Nanobody mutations against an Immunity protein 40 domain-containing protein from Chlamydiota

Target sequence: MLKQKIKEKIIQKAISLEKYGINDLAWSKEDAKSLINAIMKDEIGILGGDVYKLTLNRLEPLCDNWSCEPIGTGSEEEYYSKSKSESLKYIENYPIQSGEEILFSITFTEKIG

Starting nanobody, numbered sequentially along the chain: DVQLVESGGGLVQPGGSLRLSCAASGRTFSNRAMGWFRQAPGKEREFVVAILSDGSTIDAVSLEGRFTISRDNAKNTVYLQINSLRPEDTAVYYCASSVVQAARYLRNPIFYFYWGQGTLVTVSS

The predicted pose of the binder on its target:
Amino acid sequence: MLKQKIKEKIIQKAISLEKYGINDLAWSKEDAKSLINAIMKDEIGILGGDVYKLTLNRLEPLCDNWSCEPIGTGSEEEYYSKSKSESLKYIENYPIQSGEEILFSITFTEKIG
Amino acid sequence: DVQLVESGGGLVQPGGSLRLSCAASGRTFSNRAMGWFRQAPGKEREFVVAILSDGSTIDAVSLEGRFTISRDNAKNTVYLQINSLRPEDTAVYYCASSVVQAARYLRNPIFYFYWGQGTLVTVSS
């Protein structure tokens, strides 16, 4: 199976935020981590992301977000790698309480779908 | 591995027009966003306008429609047309290249990894 087909399956697990008025996709913690790992060697970076809470079919944007600036990177390649590492770390360490459904939207340097 | 060379700067009178060119070398031009920035003496580098790979454009809030960017992918060249020139437009104009296709990020120079040497535009009567 090609790496592209694995990425397509993970993208298909996204929850569309369109019915909540947001033109974007979001992933569970585990699906977001899988996506970032699947693109780890690709020439694509992460500019940042936003955190949402889903309750009773209502989407609540949280104040929590992250950004990945290229400061201190000497090349585009270094930025691609660093931004994905930083994003994995943020998502992995994000605290989720029992019973919460937390979703992560991710802004990539280019369209991934 | 991308080199950018600006040309077309010079001395112009207020109210005049000028067309700057930025020639890119490197085979990845067509998949990049291109931007123009300017820096007047003693000031920070300022965003002017950018064009994404799909042809859509972004300009600075204060532009009043006087600055128009275009691209010619066959020639690996981006252009900046400046109309109704004013003394406050006096600056060194820089062409820059980014892999970022997210418009709101392209106003910030930190997302551009390749920069030209700049071309001086002087607006004086």
């Amino acid at each position: 199976m090609l790496k592209q087909k694995i990425k397509e399956k993970i993208i298909q697990k996204a929850i569309s935020l369109e019915k909540y008025g947001i033109n974007d996709l979001a992933w569970s913690k585990e699906d977001a981590k899988s996506l970032i790992n699947a693109i780890m060697k690709d020439e694509i970076g992460i500019l940042g992301g936003d955190v949402y809470k889903l309750t009773l079919n209502r989407l609540e944007p949280l104040c929590d977000n992250w950004s990945c600036e290229p400061i201190g990177t000497g090349s585009e390649e270094e930025y691609y790698s660093k931004s994905k590492s930083e994003s994995l770390k943020y998502i992995e360490n994000y605290p989720i309480q029992s019973g919460e459904e937390i979703l992560f939207s991710i802004t990539f340097t280019e369209k991934i779908g | 591995d991308v080199q950018l060379v600006e040309s077309g700067g010079g001395l112009v009178q207020p109210g005049g027009s000028l067309r700057l060119s930025c020639a890119a070398s490197g085979r990845t031009f067509s998949n990049r966003a291109m931007g123009w920035f300017r820096q007047a003496p003693g000031k920070e580098r300022e965003f002017v306008v950018a064009i994404l790979s799909d042809g859509s454009t972004i300009d600075a809030v204060s532009l009043e429609g006087r600055f128009t960017i275009s691209r010619d992918n066959a020639k690996n060249t981006v252009y900046l047309q400046i109309n109704s020139l004013r003394p406050e437009d006096t600056a060194v104009y820089y062409c820059a290249s980014s892999v970022v296709q997210a418009a709101r990020y392209l106003r910030n120079p930190i997302f551009y990894f390749y920069w030209g040497q700049g071309t001086l535009v002087t607006v004086s009567s």

All structures and binding effects below were computed, and none has been checked by experiment.

Step 1. Q101N+I110N+F113L changed three CDR3 residues of the starting design, the first reference. Gln101 made a backbone hydrogen bond with the target's Thr109, Ile110 lay against target residues Glu69, Pro70 and Ile71, and Phe113 covered target Pro70, Ser75, Glu76 and Tyr79. Predicted binding was reduced. Asn110 formed hydrogen bonds, but Asn101 had no stable contact and Leu113 lost Pro70 and Tyr79, which probably outweighed them.

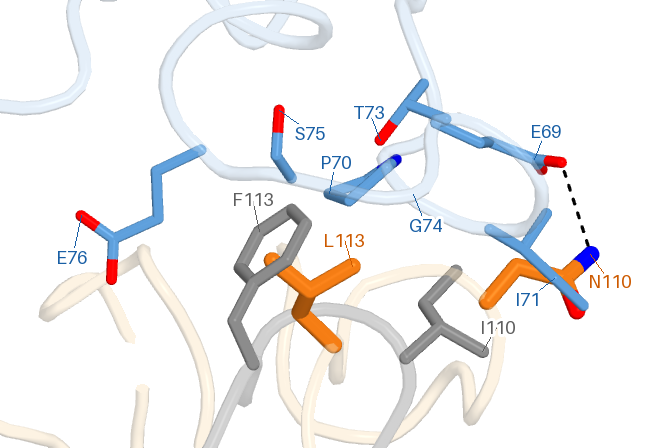
F113L and I110N near Glu69, Pro70, Ile71 and Glu76, with old side chains gray, new ones orange and target residues blue. Only one of the repeated predictions is pictured each time, with dashes for its possible hydrogen bonds; the text follows the consensus of the predictions, so the two can differ.

Step 2. F113H+Y114A replaced the same phenylalanine and its neighbor Tyr114, which rested on the target's Glu76. The variant was far less likely to bind, by the model, and could not be placed reliably. A smaller, more polar ring at 113 and the missing ring at 114 were both plausible causes.

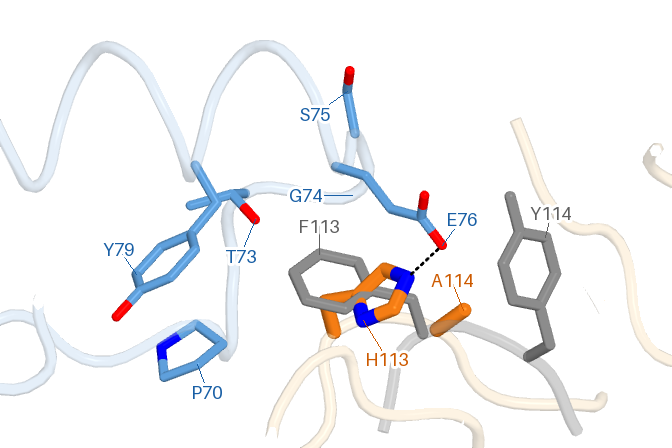
F113H and Y114A beside target Pro70, Ser75, Glu76 and Tyr79.

Step 3. F111G removed a CDR3 ring that sat against the target's Leu47 and Pro70. This single mutation caused a large predicted loss and left no dependable binding mode. Glycine presumably uncovered that hydrophobic surface and may also have loosened the loop.

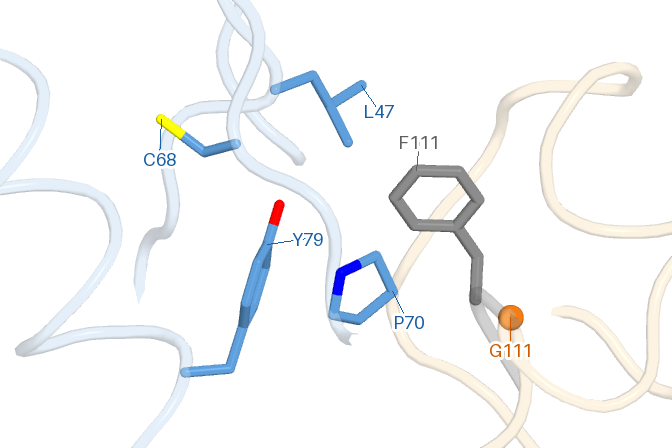
F111G near target Leu47, Cys68, Pro70 and Tyr79.

Step 4. V99S+Y105F altered CDR3 residues Val99, which touched the target's Glu76 and Tyr80, and Tyr105, which touched target Leu47 and Thr107. The pair was superior by the score and became the reference. Ser99 hydrogen-bonded to both of valine's partners, while Phe105 kept tyrosine's contacts. The new bonds may have helped, although neither mutation was tried alone.

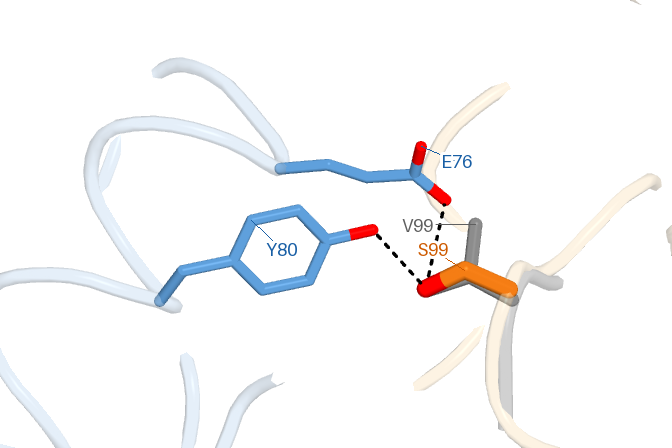
V99S with target Glu76 and Tyr80.

Step 5. Q101L+I110K+F111L replaced the residues facing the target's Thr109 and Glu110 (Gln101), Glu69 to Ile71 (Ile110), and Leu47 and Pro70 (Phe111). The result was a predicted loss. Leu101 kept the backbone bond, and Leu111 kept its partners and added target Tyr79. Lys110 only grazed Pro70 and made no salt bridge with Glu69, so it was the likeliest culprit.

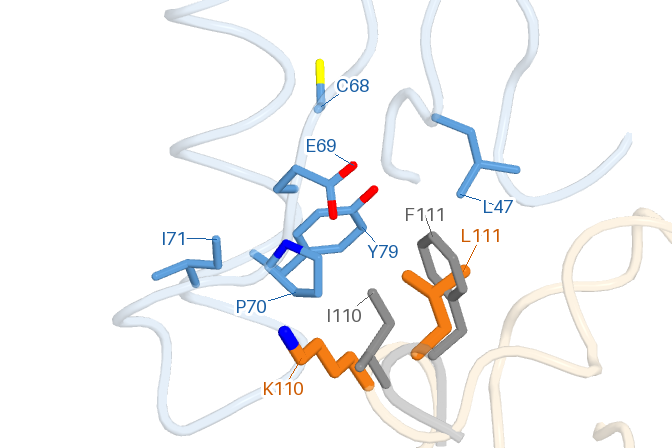
F111L and I110K around target Leu47, Glu69, Pro70 and Tyr79.

Step 6. S99L+F113V exchanged the serine bonded to the target's Glu76 and Tyr80, and the ring spanning target Pro70 to Tyr79. Predicted binding was sharply reduced, with no trustworthy complex. Leucine could not make serine's side-chain hydrogen bonds, and valine was probably too short to replace the ring.

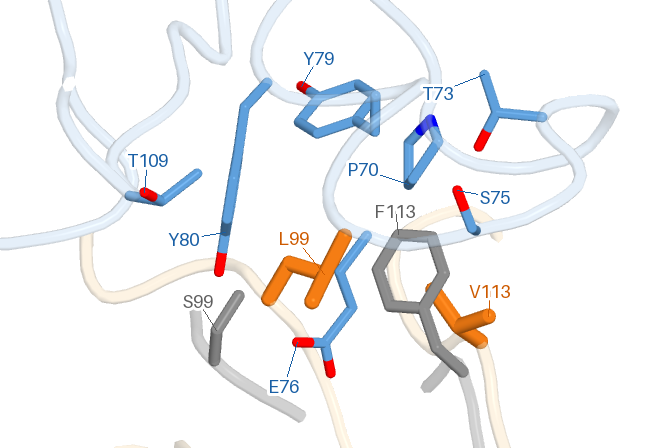
F113V and S99L near target Pro70, Glu76, Tyr79 and Tyr80.

Step 7. A102W+F105Y+F111W enlarged three CDR3 residues around the target's Leu47. Ala102 had only brushed it, Phe105 touched it and target Thr107, and Phe111 touched it and target Pro70. The variant was more likely to bind, by the model, and became the reference. Trp102 lay against target Leu47, Thr107 and Lys111 and hydrogen-bonded to the backbone of target Phe108. Trp111 added target Glu69 and Tyr79, while Tyr105 kept only Leu47. In CDR1, Arg27 gained a salt bridge to target Glu43. Broader coverage by the tryptophans probably helped, though their shares could not be separated.

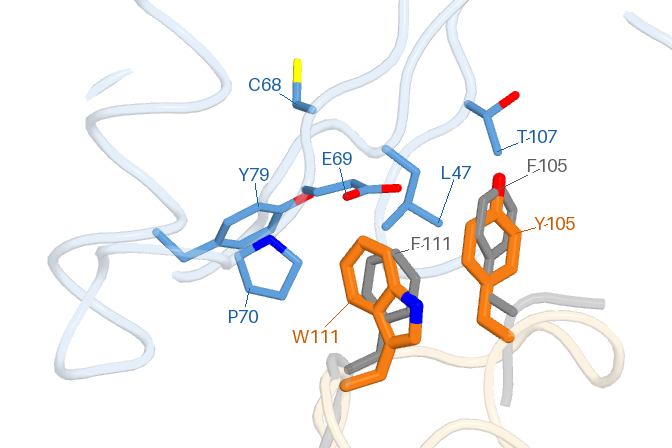
F111W and F105Y with target Leu47, Pro70, Tyr79 and Thr107.

Step 8. V100I+Y105R changed two more neighbors of the target's Leu47, with CDR3 residue Val100 also touching target Thr109. This was inferior by the score. Ile100 kept only Thr109, whereas Arg105 still reached Leu47. Either the longer residue fitted poorly at 100, or a charged side chain suited that hydrophobic surface less well than tyrosine.

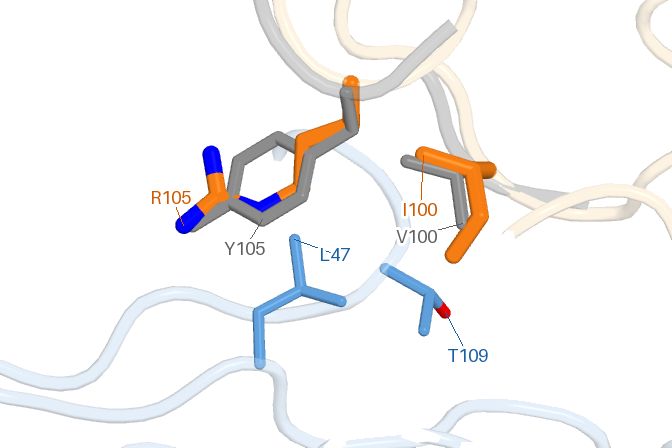
V100I and Y105R next to target Leu47 and Thr109.

Step 9. R27V removed the CDR1 arginine paired with the target's Glu43 and Glu77. Predicted binding was essentially unchanged, and Arg27 stayed. Val27 made no lasting contact, so those salt bridges apparently contributed little, as is common when water competes for exposed charges.

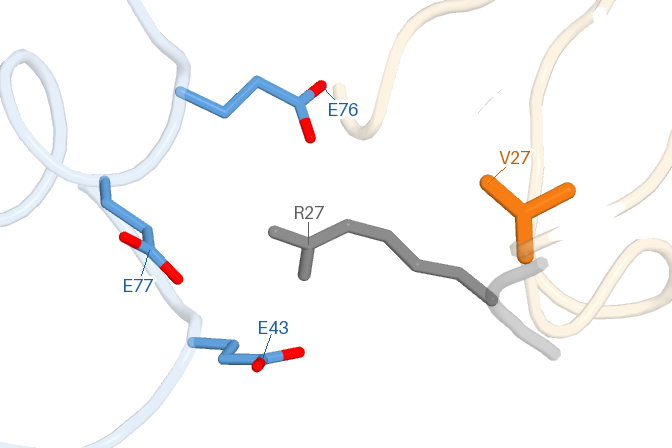
R27V near target Glu43, Glu76 and Glu77.

Step 10. R32D+V100G reversed the charge of CDR1 residue Arg32, which formed a salt bridge with the target's Glu76, and removed the valine on target Leu47 and Thr109. A large predicted loss followed. The nanobody adopted a different pose, in which neither new residue held a contact. Repulsion from Glu76 and lost hydrophobic packing could each have contributed.

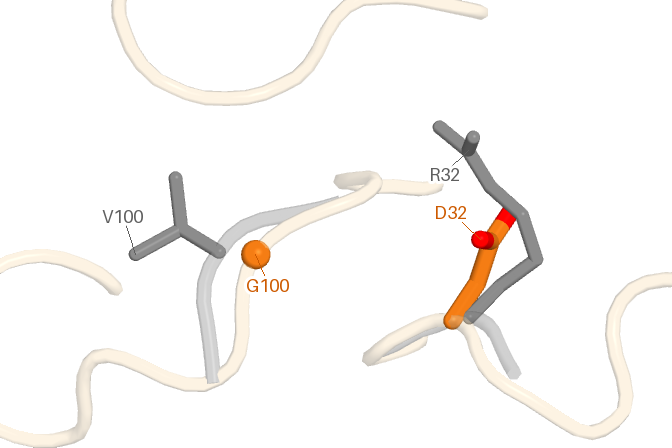
V100G and R32D, with the old binder overlaid on the new pose and no target residue close enough to draw.

Step 11. V100G+Y114G stripped the side chains from that valine and from the tyrosine on the target's Glu76. The design was far inferior by the score, and its placement was uncertain. Two glycines probably cost both packing and CDR3 rigidity.

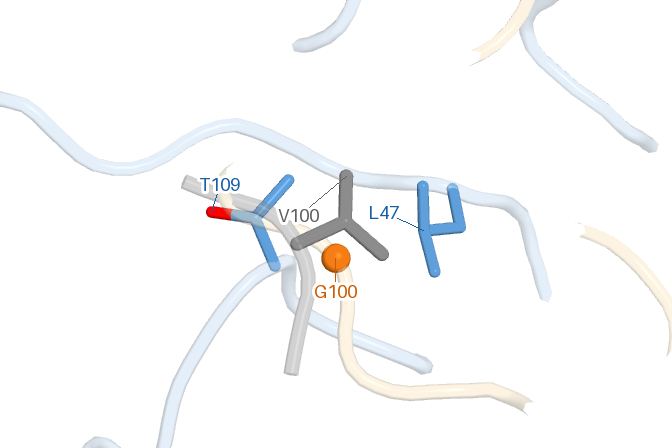
V100G beside target Leu47 and Thr109.

Step 12. R32H+S99H replaced two partners of the target's Glu76: the salt-bridging arginine and the serine that also bonded to target Tyr80. The variant was less likely to bind, by the model. His32 offered a hydrogen bond in place of the salt bridge. His99 touched target Glu76, Tyr79, Tyr80 and Thr109 but lost serine's bonds, and the binder's Val100 slipped off Thr109. Weaker charge pairing or crowding at 99 could explain the loss.

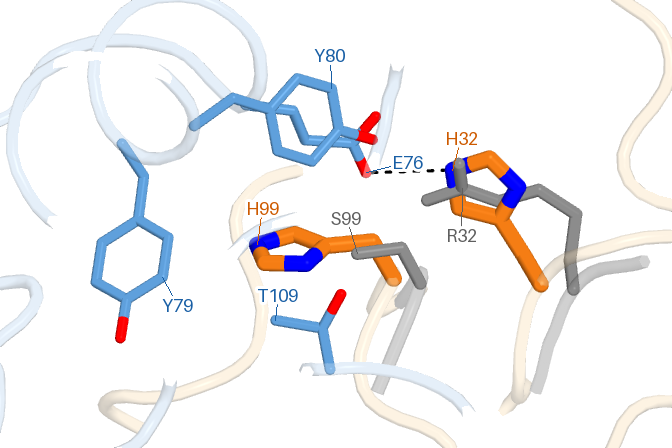
S99H and R32H with target Glu76, Tyr79, Tyr80 and Thr109.

Step 13. W102S+W111Y swapped out both tryptophans flanking the target's Leu47, the first also reaching target Thr107, Phe108 and Lys111, and the second target Glu69, Pro70 and Tyr79. Predicted binding stayed about level, and the reference was retained. Ser102 hardly met Leu47, while Tyr111 covered Leu47 and Pro70. The binder's Ser99 and Ile110 regained contacts lost in step 7, which may have compensated. Evidently, neither tryptophan was indispensable in the model.

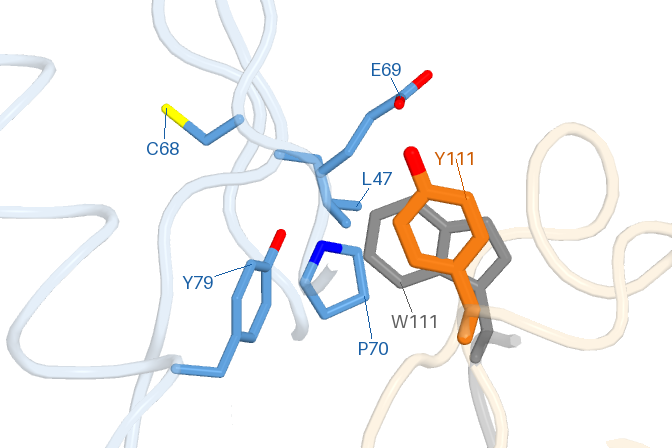
W111Y near target Leu47, Glu69, Pro70 and Tyr79.

Step 14. R27L+V100S+F113P replaced the arginine on the target's Glu43 and Glu77, the valine on target Leu47 and Thr109, and the ring over target Pro70 and Tyr79. Predicted binding fell steeply, and no convincing pose emerged. Since losing Arg27 had been tolerated in step 9, the two CDR3 mutations were the stronger suspects.

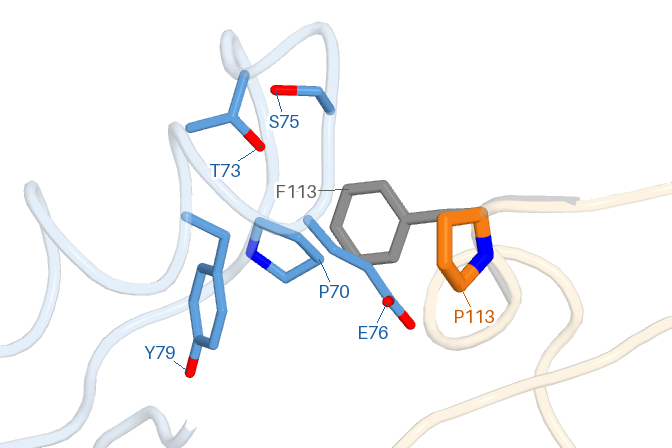
F113P overlaid on the earlier design's pose, near target Pro70, Ser75, Glu76 and Tyr79.

Step 15. F113W+Y114F varied the rings that met at the target's Glu76, with Phe113 also covering target Pro70, Ser75 and Tyr79. There was no clear predicted gain or loss, so the reference stood. Both new residues kept their predecessors' partners, suggesting that large hydrophobic rings sufficed and that the hydroxyl of Tyr114 mattered little.

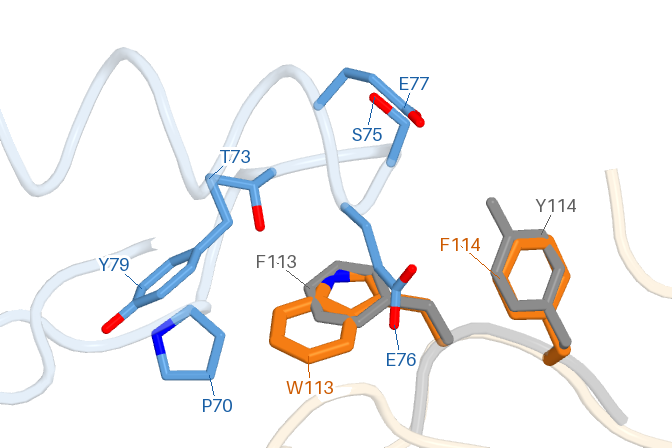
F113W and Y114F against target Pro70, Ser75, Glu76 and Tyr79.

Step 16. S99P replaced the serine hydrogen-bonded to the target's Glu76 and Tyr80. Predicted binding improved, making this the new reference. Pro99 nestled against the same two residues without those bonds, so they were not required. Its compact ring may have fitted well while stiffening the base of CDR3.

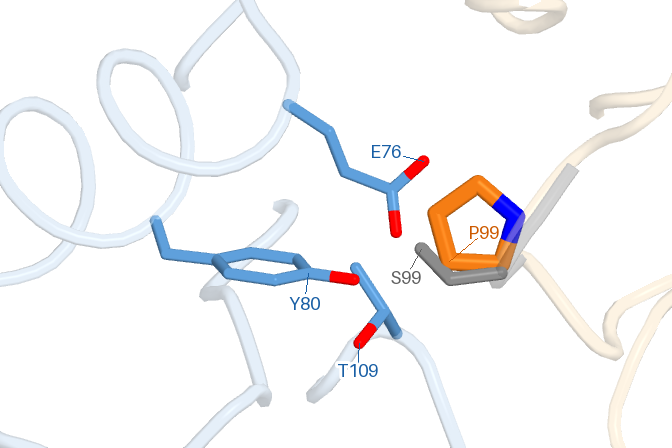
S99P with target Glu76, Tyr80 and Thr109.

Step 17. V100A shortened the valine lying between the target's Leu47 and Thr109. On its own, this was a predicted loss. Ala100 touched only Leu47, and although the binder's Pro99 now reached Thr109, that apparently did not make up for valine's two methyl groups.

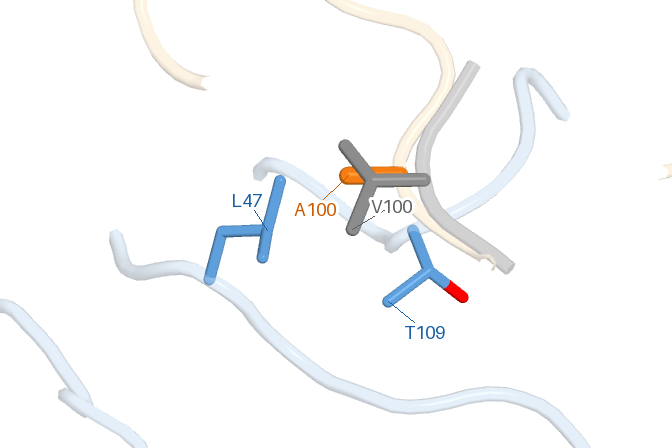
V100A next to target Leu47 and Thr109.

Step 18. V100I+F113L+Y114R changed that valine and both rings on the target's Glu76. The variant was much less likely to bind, by the model. Ile100 kept valine's partners, Leu113 lost target Ser75, and Arg114 bonded to the backbone of target Gly74 instead of pairing with Glu76. The binder's Trp102 also left target Leu47 and Thr107. Losing both rings may have shifted the loop.

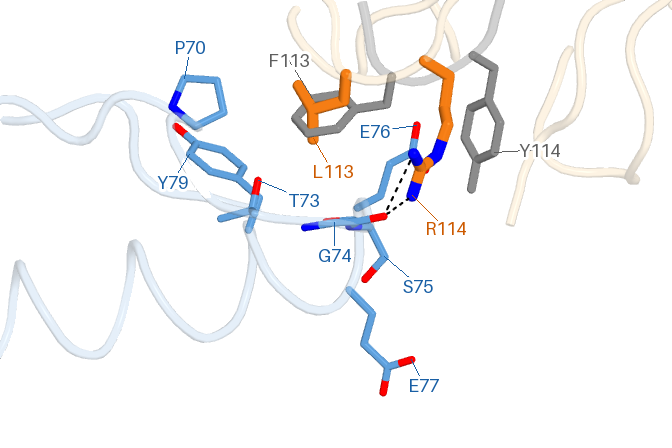
F113L and Y114R near target Gly74, Ser75, Glu76 and Tyr79.

Step 19. P99L+W102G+F113V replaced the proline on the target's Glu76 and Tyr80, the tryptophan on target Leu47, Thr107 and Lys111, and the ring over target Pro70 and Tyr79. It was markedly inferior by the score and gave no reliable pose. Leu99 and Val113 had also appeared together in step 6, so that pair may have been enough to cause the loss.

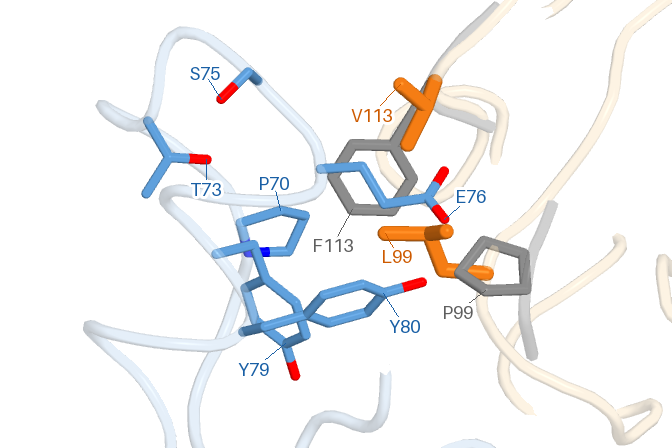
F113V and P99L overlaid on the earlier design's pose, near target Pro70, Glu76, Tyr79 and Tyr80.

The best design came from step 16 and carried V99P+A102W+F111W, with position 105 back at tyrosine. It had a confidently modeled interface and was far superior to the start by the score.

Final nanobody: DVQLVESGGGLVQPGGSLRLSCAASGRTFSNRAMGWFRQAPGKEREFVVAILSDGSTIDAVSLEGRFTISRDNAKNTVYLQINSLRPEDTAVYYCASSPVQWARYLRNPIWYFYWGQGTLVTVSS

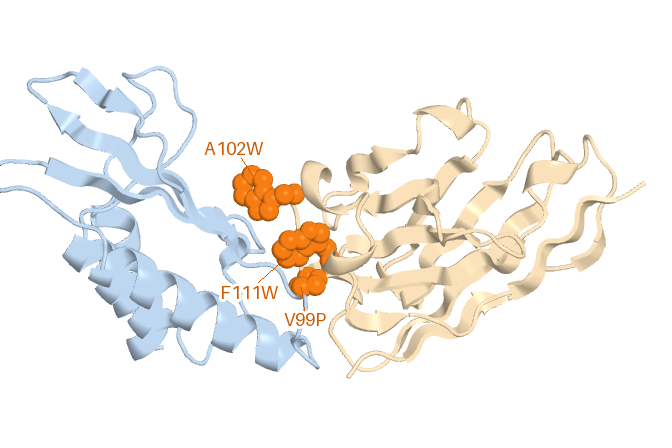
The final complex, with the target pale blue, the binder pale orange and side chains that differ from the start as orange spheres.

For this target, the predictions favor a CDR3 that covers the target's Leu47, Pro70 and Tyr79 with hydrophobic side chains. Binder position 111 did well with Phe, Tyr or Trp, and 113 with Phe or Trp; every variant with a smaller residue at either fared worse, though usually alongside other mutations. Valine was preferred at 100, between target Leu47 and Thr109. At 99, facing target Glu76 and Tyr80, compact residues appeared best, especially proline.

Around this core, the predictions support keeping the binder's Arg32 opposite target Glu76, the backbone bond from binder position 101 to target Thr109, isoleucine at 110, and aromatic rings at 105 and 114. Trp102 added contacts but seemed replaceable, as did Arg27. They argue against glycine at the CDR3 contact positions, an acidic residue at 32, and trading hydrophobic CDR3 side chains for Lys or Arg simply because the target has glutamates nearby.